# Design review: a minibinder against a bacterial acyl carrier protein

The target is an acyl carrier protein from bacteria, a member of the small helical family that carries growing acyl chains during fatty acid synthesis. The sequence may be one domain of a longer protein.

Target sequence: MRSAVFRLVGNAISELNEELGYQELDKISEDTRLLGGDAGLDSLSLVALIVAIEEDVQEAFGRPVTLADERAMSRKNSPYRSVGALVDFIVELLEGCRA

Every structure and every binding outcome described here was computed from modeled complexes, not measured at the bench.

The site on the target was built from two helical stretches, S43 to E54 and E70 to S74, with loops around them that contributed L35, D42, T66 to D69, S78 and Y80. Much of it was greasy: L44, L46, V47, I50, V51, A68, A72 and M73. Acidic residues D42, E54, D69 and E70 lay in and around that surface.

The binder was a 94-residue minibinder of four helices.

Starting design: SPAKAAEILKAFREQLEEDVRLMIRYLGMSEEEQEAVRAAAEDLIERGRELIQQGRFLELAKEAERFLERFVPVPDHQVFLLLRIYKAVQAARN

Modelled complex:
């Protein structure tokens, strides 16, 4: 599951790079920053990315996820800072639907 | 249509007001900052009405982004709050 989610997120970022020309996101790893650092995504670009990812997850797994999470207001639990954090959060949401 | 524009404006206003309540709760705003963010939100709603009536939704999203950048110092918080507004408008448009 996690590797499939990582691939979905990476594909969405690649599509965004082609549209917006963000060269620093051309090598995607767990530690790739989405906010802050050298990545440079503005809030609206990242929002567009997140909406695209939600749609891709719905299509791939047949289950909706909502990535607008109040954990983003927490200093230590932001799901938006890196690719790895976002992937971990999506997996958590998908596994939570098993109950 | 005018009815659809009114529906979208209602969704935008309601979500923006919820976002402002979260900002006040979580960001430790002084009384002066609370007054400022409420006034700026009312100004945004007024400008948003015209943009929505004209179908200028990218510009609406950019205005919301600028509003959040003004009051919200942490980019992660900006993304969270903007995503809520963006999705509320998108849902009302559909």
């Amino acid at each position: 599951m996690r590797s499939a989610v990582f691939r979905l997120v990476g594909n969405a970022i690649s599509e965004l790079n082609e549209e917006l020309g963000y060269q620093e996101l051309d090598k995607i790893s767990e530690d790739t920053r989405l906010l802050g650092g050298d990545a440079g995504l503005d809030s609206l670009s990242l929002v567009a990315l997140i909406v695209a990812i939600e749609e891709d997850v719905q299509e791939a797994f047949g289950r909706p996820v909502t990535l607008a999470d109040e954990r983003a207001m927490s200093r230590k639990n932001s799901p938006y800072r890196s690719v790895g954090a976002l992937v971990d959060f999506i997996v958590e949401l998908l596994e939570g639907c098993r109950a | 249509s005018p009815a659809k524009a009114a529906e979208i404006l209602k969704a935008f206003r309601e979500q923006l007001e919820e976002d402002v309540r979260l900002m006040i709760r979580y960001l430790g705003m002084s009384e002066e900052e609370q007054e400022a963010v409420r006034a700026a939100a009312e100004d945004l709603i007024e400008r948003g009405r015209e943009l929505i009536q004209q179908g200028r939704f990218l510009e609406l999203a950019k205005e919301a982004e600028r509003f959040l950048e003004r009051f919200v110092p942490v980019p992660d918080h900006q993304v969270f709050l903007l995503l809520r507004i963006y999705k509320a408008v998108q849902a009302a448009r559909n």

Helix 4 did most of the work. Its F80, L82, L83 and Y86 covered the greasy surface, V79 sat among L35, S43, L46 and Y80 of the target, and K87 paired with the target's E54. Helix 1 offered Y26 against M73, and helix 3 placed A61 and E65 near L44.

Each trial was compared with the baseline, the best design up to that point. A variant became the new baseline only if it was predicted to bind better.

## Trial 1: D to G at position 76, A to S at position 91

D76, near the start of helix 4, lay against the target's L35 and S78, with a hydrogen bond to S78 and a salt bridge to R81. A91, near the end of the same helix, had no lasting contact with the target.

The pair was predicted to be advantageous and became the baseline. G76 kept only marginal contact with L35, S78 and Y80, and the binder's V79 lost its contact with L35. The contacts alone do not explain a gain; perhaps the smaller residue relieved crowding. The two substitutions were not separated.

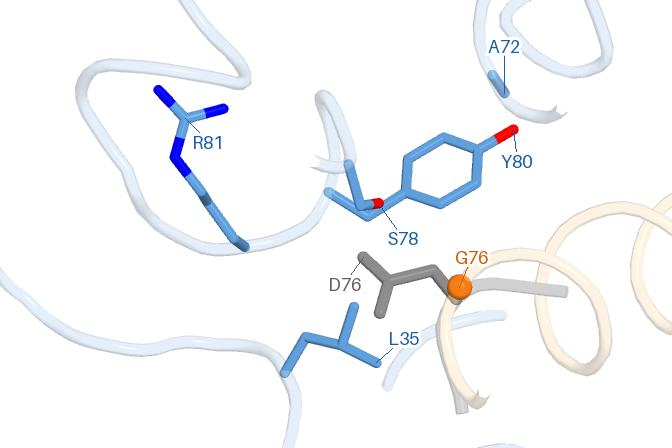
Close-up of D76G, with the old side chain gray, the new residue orange and the target's residues, including L35, S78 and R81, blue. Here and below, any dashes link polar atoms that lie close in one sampled model; the text goes by what most predictions agree on, which may be fewer bonds.

## Trial 2: F to Y at position 80

F80, in the middle of helix 4, lay across the target's A68, D69, E70, A72 and M73, a patch both greasy and acidic.

This single substitution was favored by the calculation, and Y80 was carried forward. It touched the same five residues as before. The likely reason is polarity: tyrosine keeps the aromatic ring and adds a hydroxyl, which may suit a patch containing D69 and E70, although no new hydrogen bond was seen.

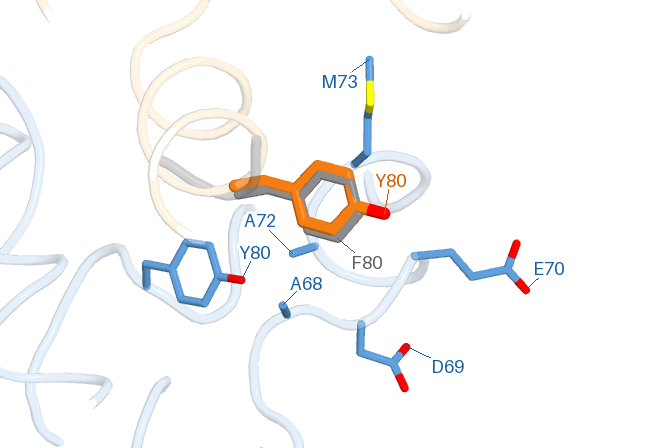
Close-up of F80Y beside the target's A68, D69, E70, A72 and M73.

## Trial 3: L to M at position 82

L82, on helix 4, filled the space beside the target's S43, L44 and V47.

Methionine there made a poorer predicted binder, so the baseline kept L82. M82 held on to V47 but lost S43 and L44. Nearby, the binder's E65 gained a hydrogen bond to S43 while losing its packing against that residue. A plausible reason is shape, since methionine's longer, more flexible chain may fill this spot less well than branched leucine.

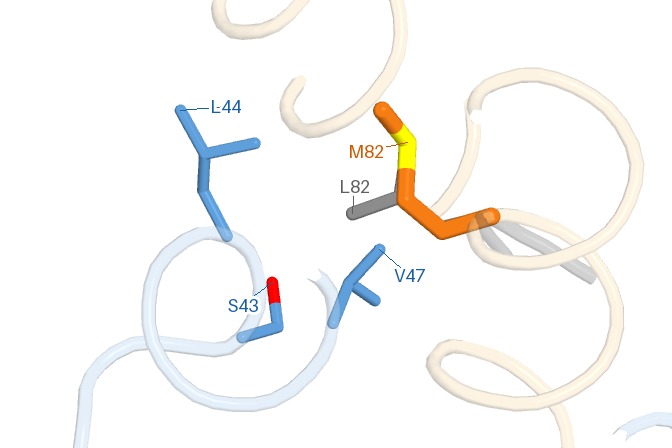
Close-up of L82M beside the target's S43, L44 and V47.

## Trial 4: G to A at position 76

The G76 introduced earlier made only slight contact with the target's L35, S78 and Y80. This substitution added back a single methyl group.

It was expected to hurt binding, and G76 stayed. A76 had the same slight contacts as glycine, so the contact pattern does not account for the drop. The result does fit the idea that space is tight here.

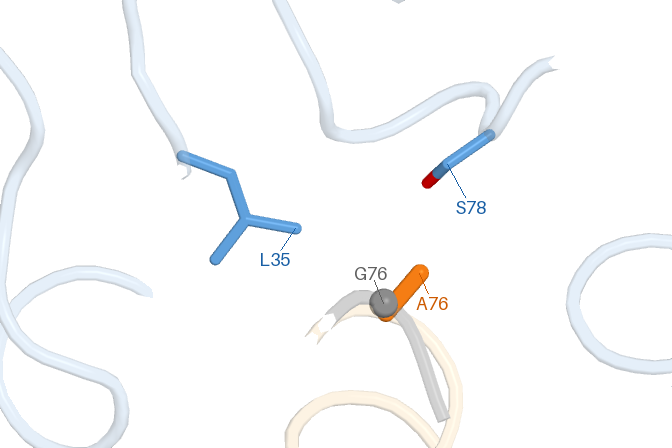
Close-up of G76A beside the target's L35 and S78.

## Trial 5: V to A at position 37, E to Q at position 65, R to L at position 84

V37, on helix 2, had no lasting contact with the target. E65, on helix 3, packed against S43 and hydrogen-bonded to the backbone of S43 and L44, but its negative charge sat close to that of D42. R84, on helix 4, only grazed A68.

Together, the three were predicted to be helpful and became the baseline. Q65 now hydrogen-bonded to both D42 and S43. A37 still had no lasting contact, and L84 only grazed A68. Elsewhere, Y26 added contacts with the target's E70 and S74, and V79 regained L35. Removing the repulsion between E65 and D42 is an appealing explanation, but the trial did not isolate it.

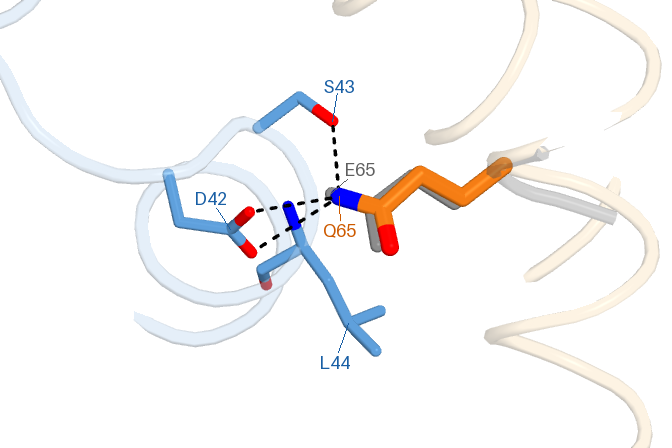
Close-up of E65Q beside the target's D42, S43 and L44.

## Trial 6: D to E at position 43, A to L at position 61

D43, on helix 2, was clear of the target. A61, on helix 3, rested against the target's L44.

The pair was predicted to be tolerated, with no real change, and the baseline stood. L61 still met L44 and nothing more, while E43 remained clear of the target. The larger greasy side chain seems to have found no additional surface to cover.

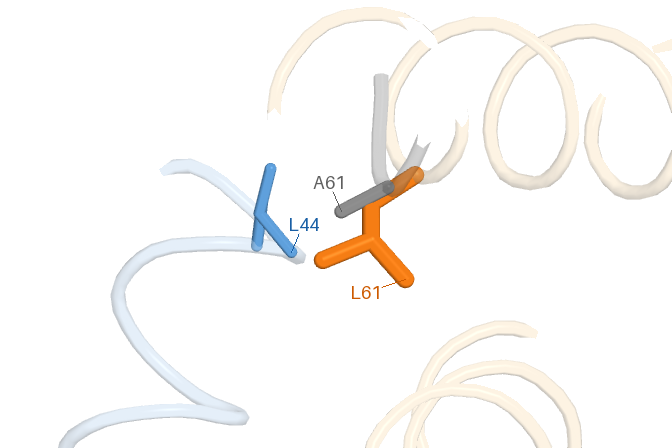
Close-up of A61L beside the target's L44.

## Trial 7: I to V at position 8, L to V at position 16, R to K at position 47

I8 and L16 on helix 1 and R47 on helix 2 all lay away from the target.

The set was predicted to be harmless, leaving binding about level, and was not carried forward. None of the new residues gained a lasting contact. These were conservative changes, each keeping the greasy or positive character of the original, so a neutral result is unsurprising.

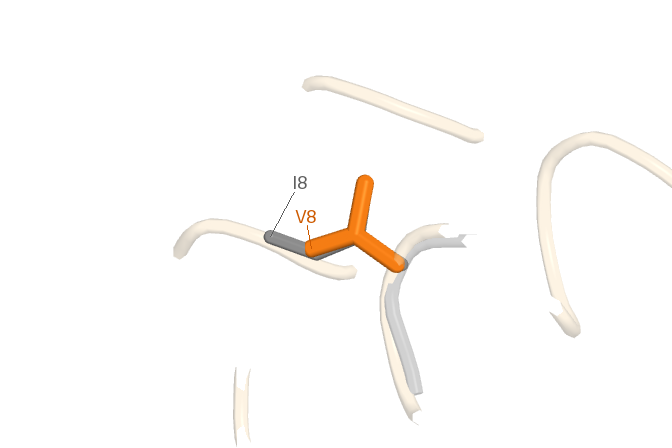
Close-up of I8V, where no target residue is close enough to be drawn.

## Trial 8: R to K at positions 21 and 25, A to G at position 40

On helix 1, R21 had no lasting contact and R25 only brushed the target's E70. A40, on helix 2, was also away from the interface.

The calculation called it roughly even, and the baseline was unchanged. K25 did form a salt bridge with E70, while K21 and G40 touched nothing. One inference is that a salt bridge at the rim adds little, though a small benefit could have been masked by the other two substitutions.

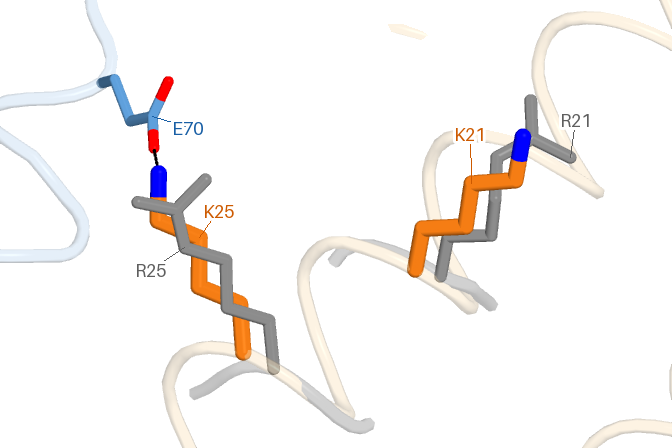
Close-up of R25K and R21K, with the target's E70.

## Trial 9: L to V at position 83

L83, on helix 4, was buried against the target's V47, I50 and A68.

This one substitution was predicted to be severely damaging, and L83 was retained. V83 still reached the same three residues, but contacts slipped elsewhere: Q65 lost its hydrogen bond to D42, L82 lost S43, and Y86 lost L44. Valine is smaller than leucine, so it probably filled the greasy pocket less completely.

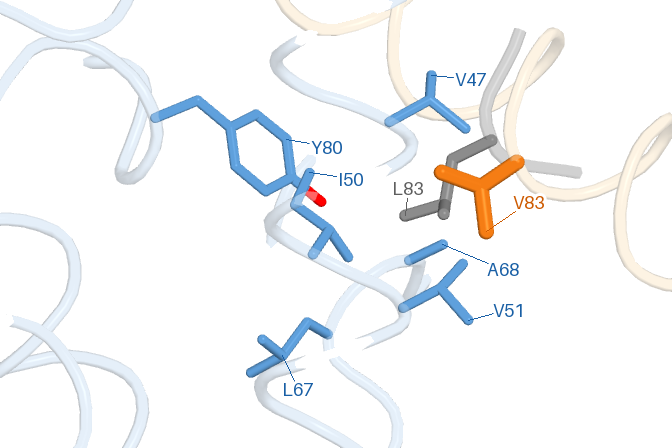
Close-up of L83V beside target residues including V47, I50 and A68.

## Trial 10: R to P at position 25, Y to N at position 26, Q to I at position 90

R25 brushed the target's E70. Its neighbor Y26 hydrogen-bonded to E70 and packed against E70, M73 and S74. Q90, late in helix 4, made slight contact with V51.

The combination was strongly disfavored, and the baseline held. None of the three new residues kept a lasting contact. Q65 lost its hydrogen bonds to D42 and S43, and H77 lost its bond to the backbone of M73, though Q15 now met M73 and Q65 met L44. Loss of the Y26 aromatic ring may have contributed, as may proline, which tends to disrupt helices.

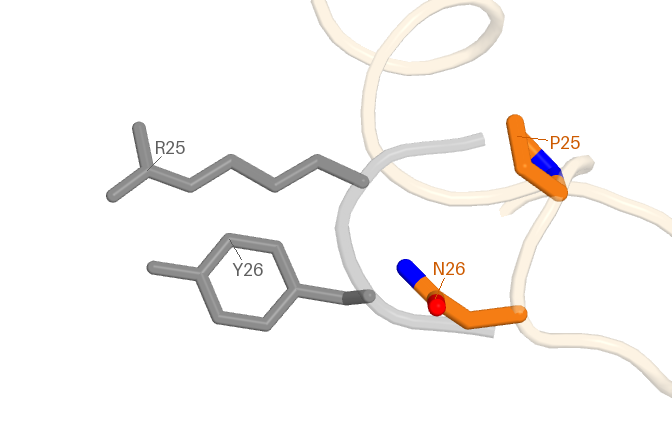
Close-up of Y26N and R25P, with the old binder laid onto the new pose and no target residue close enough to be drawn.

## Trial 11: P to K at position 75, K to R at position 87

P75, at the start of helix 4, made slight contact with the target's L35. K87, near the other end, formed a salt bridge with E54 and a hydrogen bond to T66.

The pair made a poorer predicted binder and was set aside. K75 packed against L35, but V79 lost that same residue and Y86 lost L44. R87 kept T66 without the salt bridge to E54. That missing charge pairing is a reasonable suspect, but P75K changed at the same time.

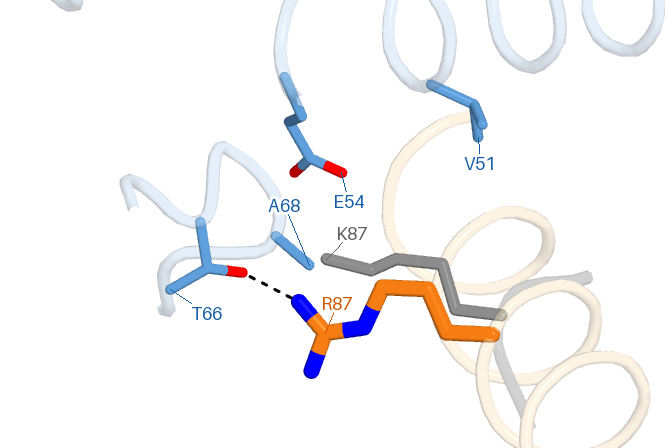
Close-up of K87R beside target residues including E54 and T66.

## Trial 12: Y to F at position 80, L to K at position 83, Y to Q at position 86

These three helix 4 residues covered much of the site: Y80 over A68 to E70, A72 and M73; L83 over V47, I50 and A68; and Y86 over L44, V47 and V51.

The set was predicted to be highly damaging, and the baseline remained. The model could not settle on a dependable arrangement of the two proteins, so no new contacts can be read. Placing a charged lysine and a polar glutamine on greasy surface probably hurt, but the shares cannot be divided.

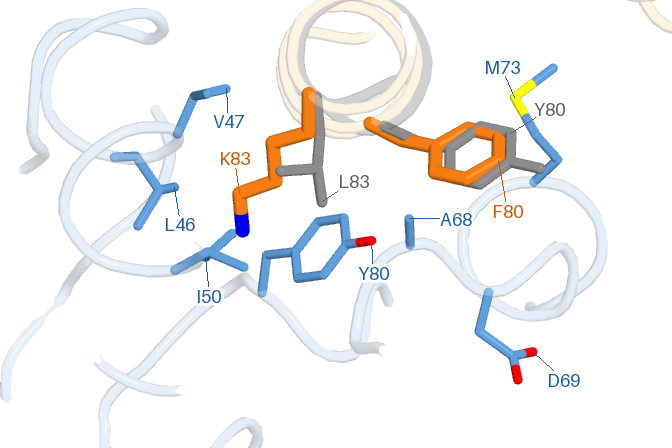
Close-up of Y80F and L83K, with the variant laid onto the earlier design's pose near target residues including V47, I50 and M73.

## Trial 13: E to A at position 32

E32, on helix 2, had no lasting contact with the target.

Removing its charge was predicted to be harmless, with binding essentially unchanged, so E32 stayed. A32 made no lasting contact either, which fits a position outside the interface.

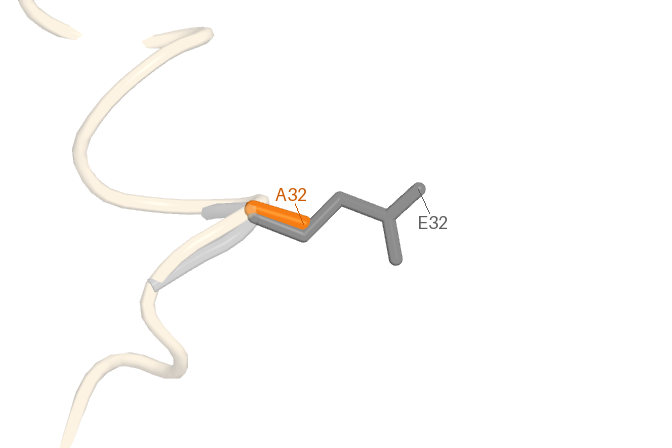
Close-up of E32A, where no target residue is close enough to be drawn.

## Trial 14: Y to R at position 26, K to Y at position 62, G to Q at position 76

Y26 held E70, M73 and S74. K62, on helix 3, grazed L44, and G76 lay lightly near L35, S78 and Y80.

The calculation disfavored this set by a wide margin, and none of it was kept. R26 lost lasting contact with the target. Y62 reached L44 and Q76 reached M73, but A61 lost L44 and Q65 lost both hydrogen bonds. The new contacts evidently did not compensate, and losing the aromatic ring at position 26 is one possible cause among three.

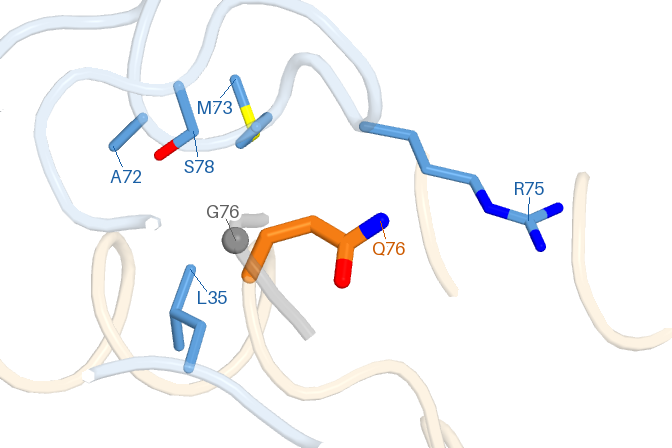
Close-up of G76Q beside target residues including L35, M73 and S78.

## Trial 15: H to T at position 77, V to Y at position 79

H77 packed against M73 and hydrogen-bonded to its backbone. V79 nestled among L35, S43, L46 and Y80.

The pair was predicted to be very harmful, and the baseline stood. T77 still met M73 but lost the hydrogen bond. Y79 turned to L46, V47, I50, A72 and Y80, giving up L35 and S43, while Y26 lost its contacts with E70 and S74. Tyrosine is much bulkier than valine and may have displaced its surroundings, though H77T could share the blame.

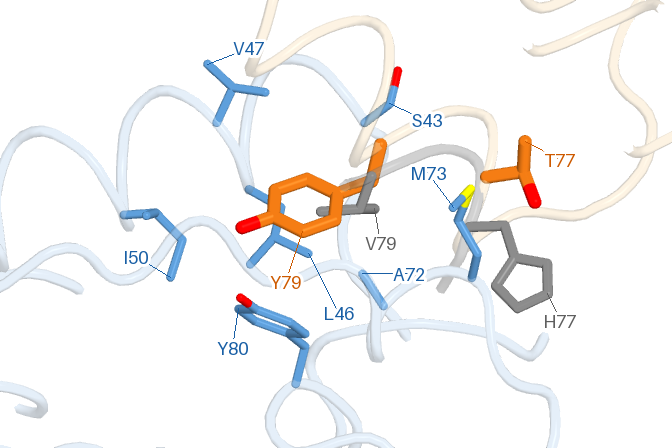
Close-up of V79Y and H77T beside target residues including L46, V47, A72 and M73.

## Trial 16: Y to D at position 80, L to F at position 82, Y to W at position 86

Y80 covered the patch from A68 to M73, L82 met S43, L44 and V47, and Y86 met L44, V47 and V51.

This set, too, was predicted to be heavily damaging and was dropped. Again the modeled complex had no reliable arrangement, so there are no contacts to interpret. An aspartate at position 80 would put negative charge near D69 and E70, a likely problem, but the other two substitutions cannot be cleared.

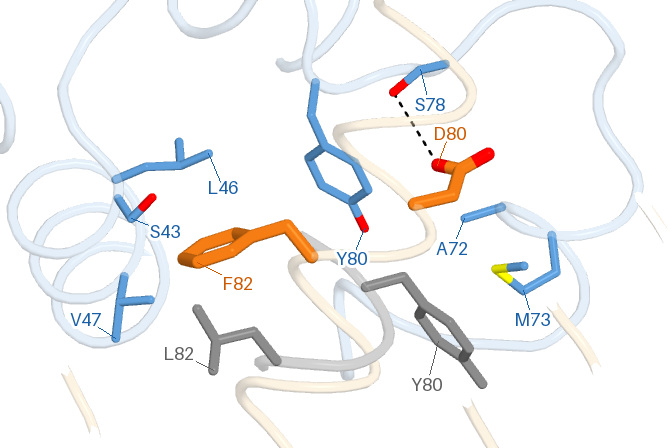
Close-up of Y80D and L82F near target residues including S43, V47 and M73.

## Trial 17: R to K at position 25, A to L at position 61

R25 brushed E70, and A61 rested against L44. Both substitutions had appeared before, in separate combinations.

Together they were predicted to be tolerated, with no meaningful change, and the baseline was kept. K25 again paired with E70 and L61 again met L44, but Y86 lost its own contact with L44. That exchange may be why the extra contact brought no gain.

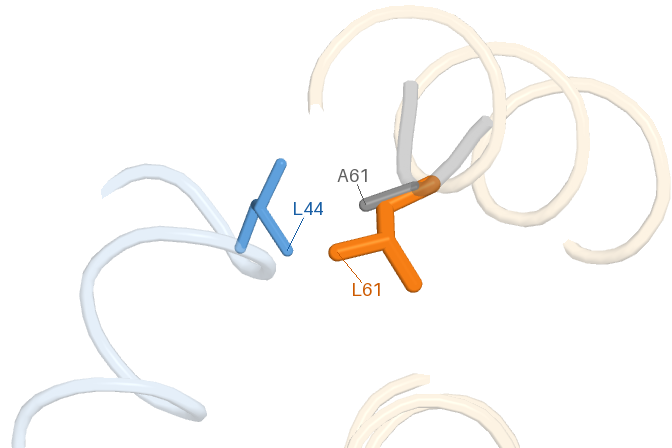
Close-up of A61L beside the target's L44.

## The final design

The best design was the baseline set in trial 5. It differed from the start by V37A, E65Q, D76G, F80Y, R84L and A91S, and was predicted to bind far better than the starting design, with a confidently modeled interface.

Final design: SPAKAAEILKAFREQLEEDVRLMIRYLGMSEEEQEAARAAAEDLIERGRELIQQGRFLELAKEAQRFLERFVPVPGHQVYLLLLIYKAVQSARN

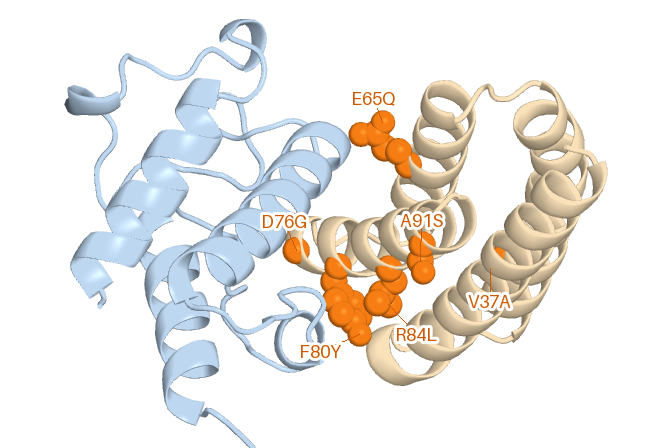
The whole final complex, with the target pale blue, the binder pale orange and the side chains that differ from the start shown as orange spheres.

## What this target wants from a binder

The predictions favored a well-fitted greasy face on helix 4. Leucine at position 83, against V47, I50 and A68, had the clearest support: shortening it to valine alone was very costly. Leucine at position 82 was favored over methionine beside S43, L44 and V47. At position 80, tyrosine was favored over phenylalanine on the mixed patch from A68 to M73.

Small size appeared to matter at position 76, where glycine was favored over alanine. Valine at position 79 and histidine at position 77 are worth keeping, although they were only tested together. The aromatic residues Y26 and Y86 also look important, but every substitution there came with others.

Around the greasy center, charge deserves attention. A neutral, hydrogen-bonding glutamine at position 65 seems a sensible partner for D42, and lysine at position 87 for E54, though neither was tested alone. A salt bridge from position 25 to E70 brought no visible gain, nor did a larger side chain at position 61.

The predictions advise against shrinking L83, adding bulk at position 76, or changing several central helix 4 residues at once. Positions away from the target, such as E32, tolerated change but offered no clear route to improvement.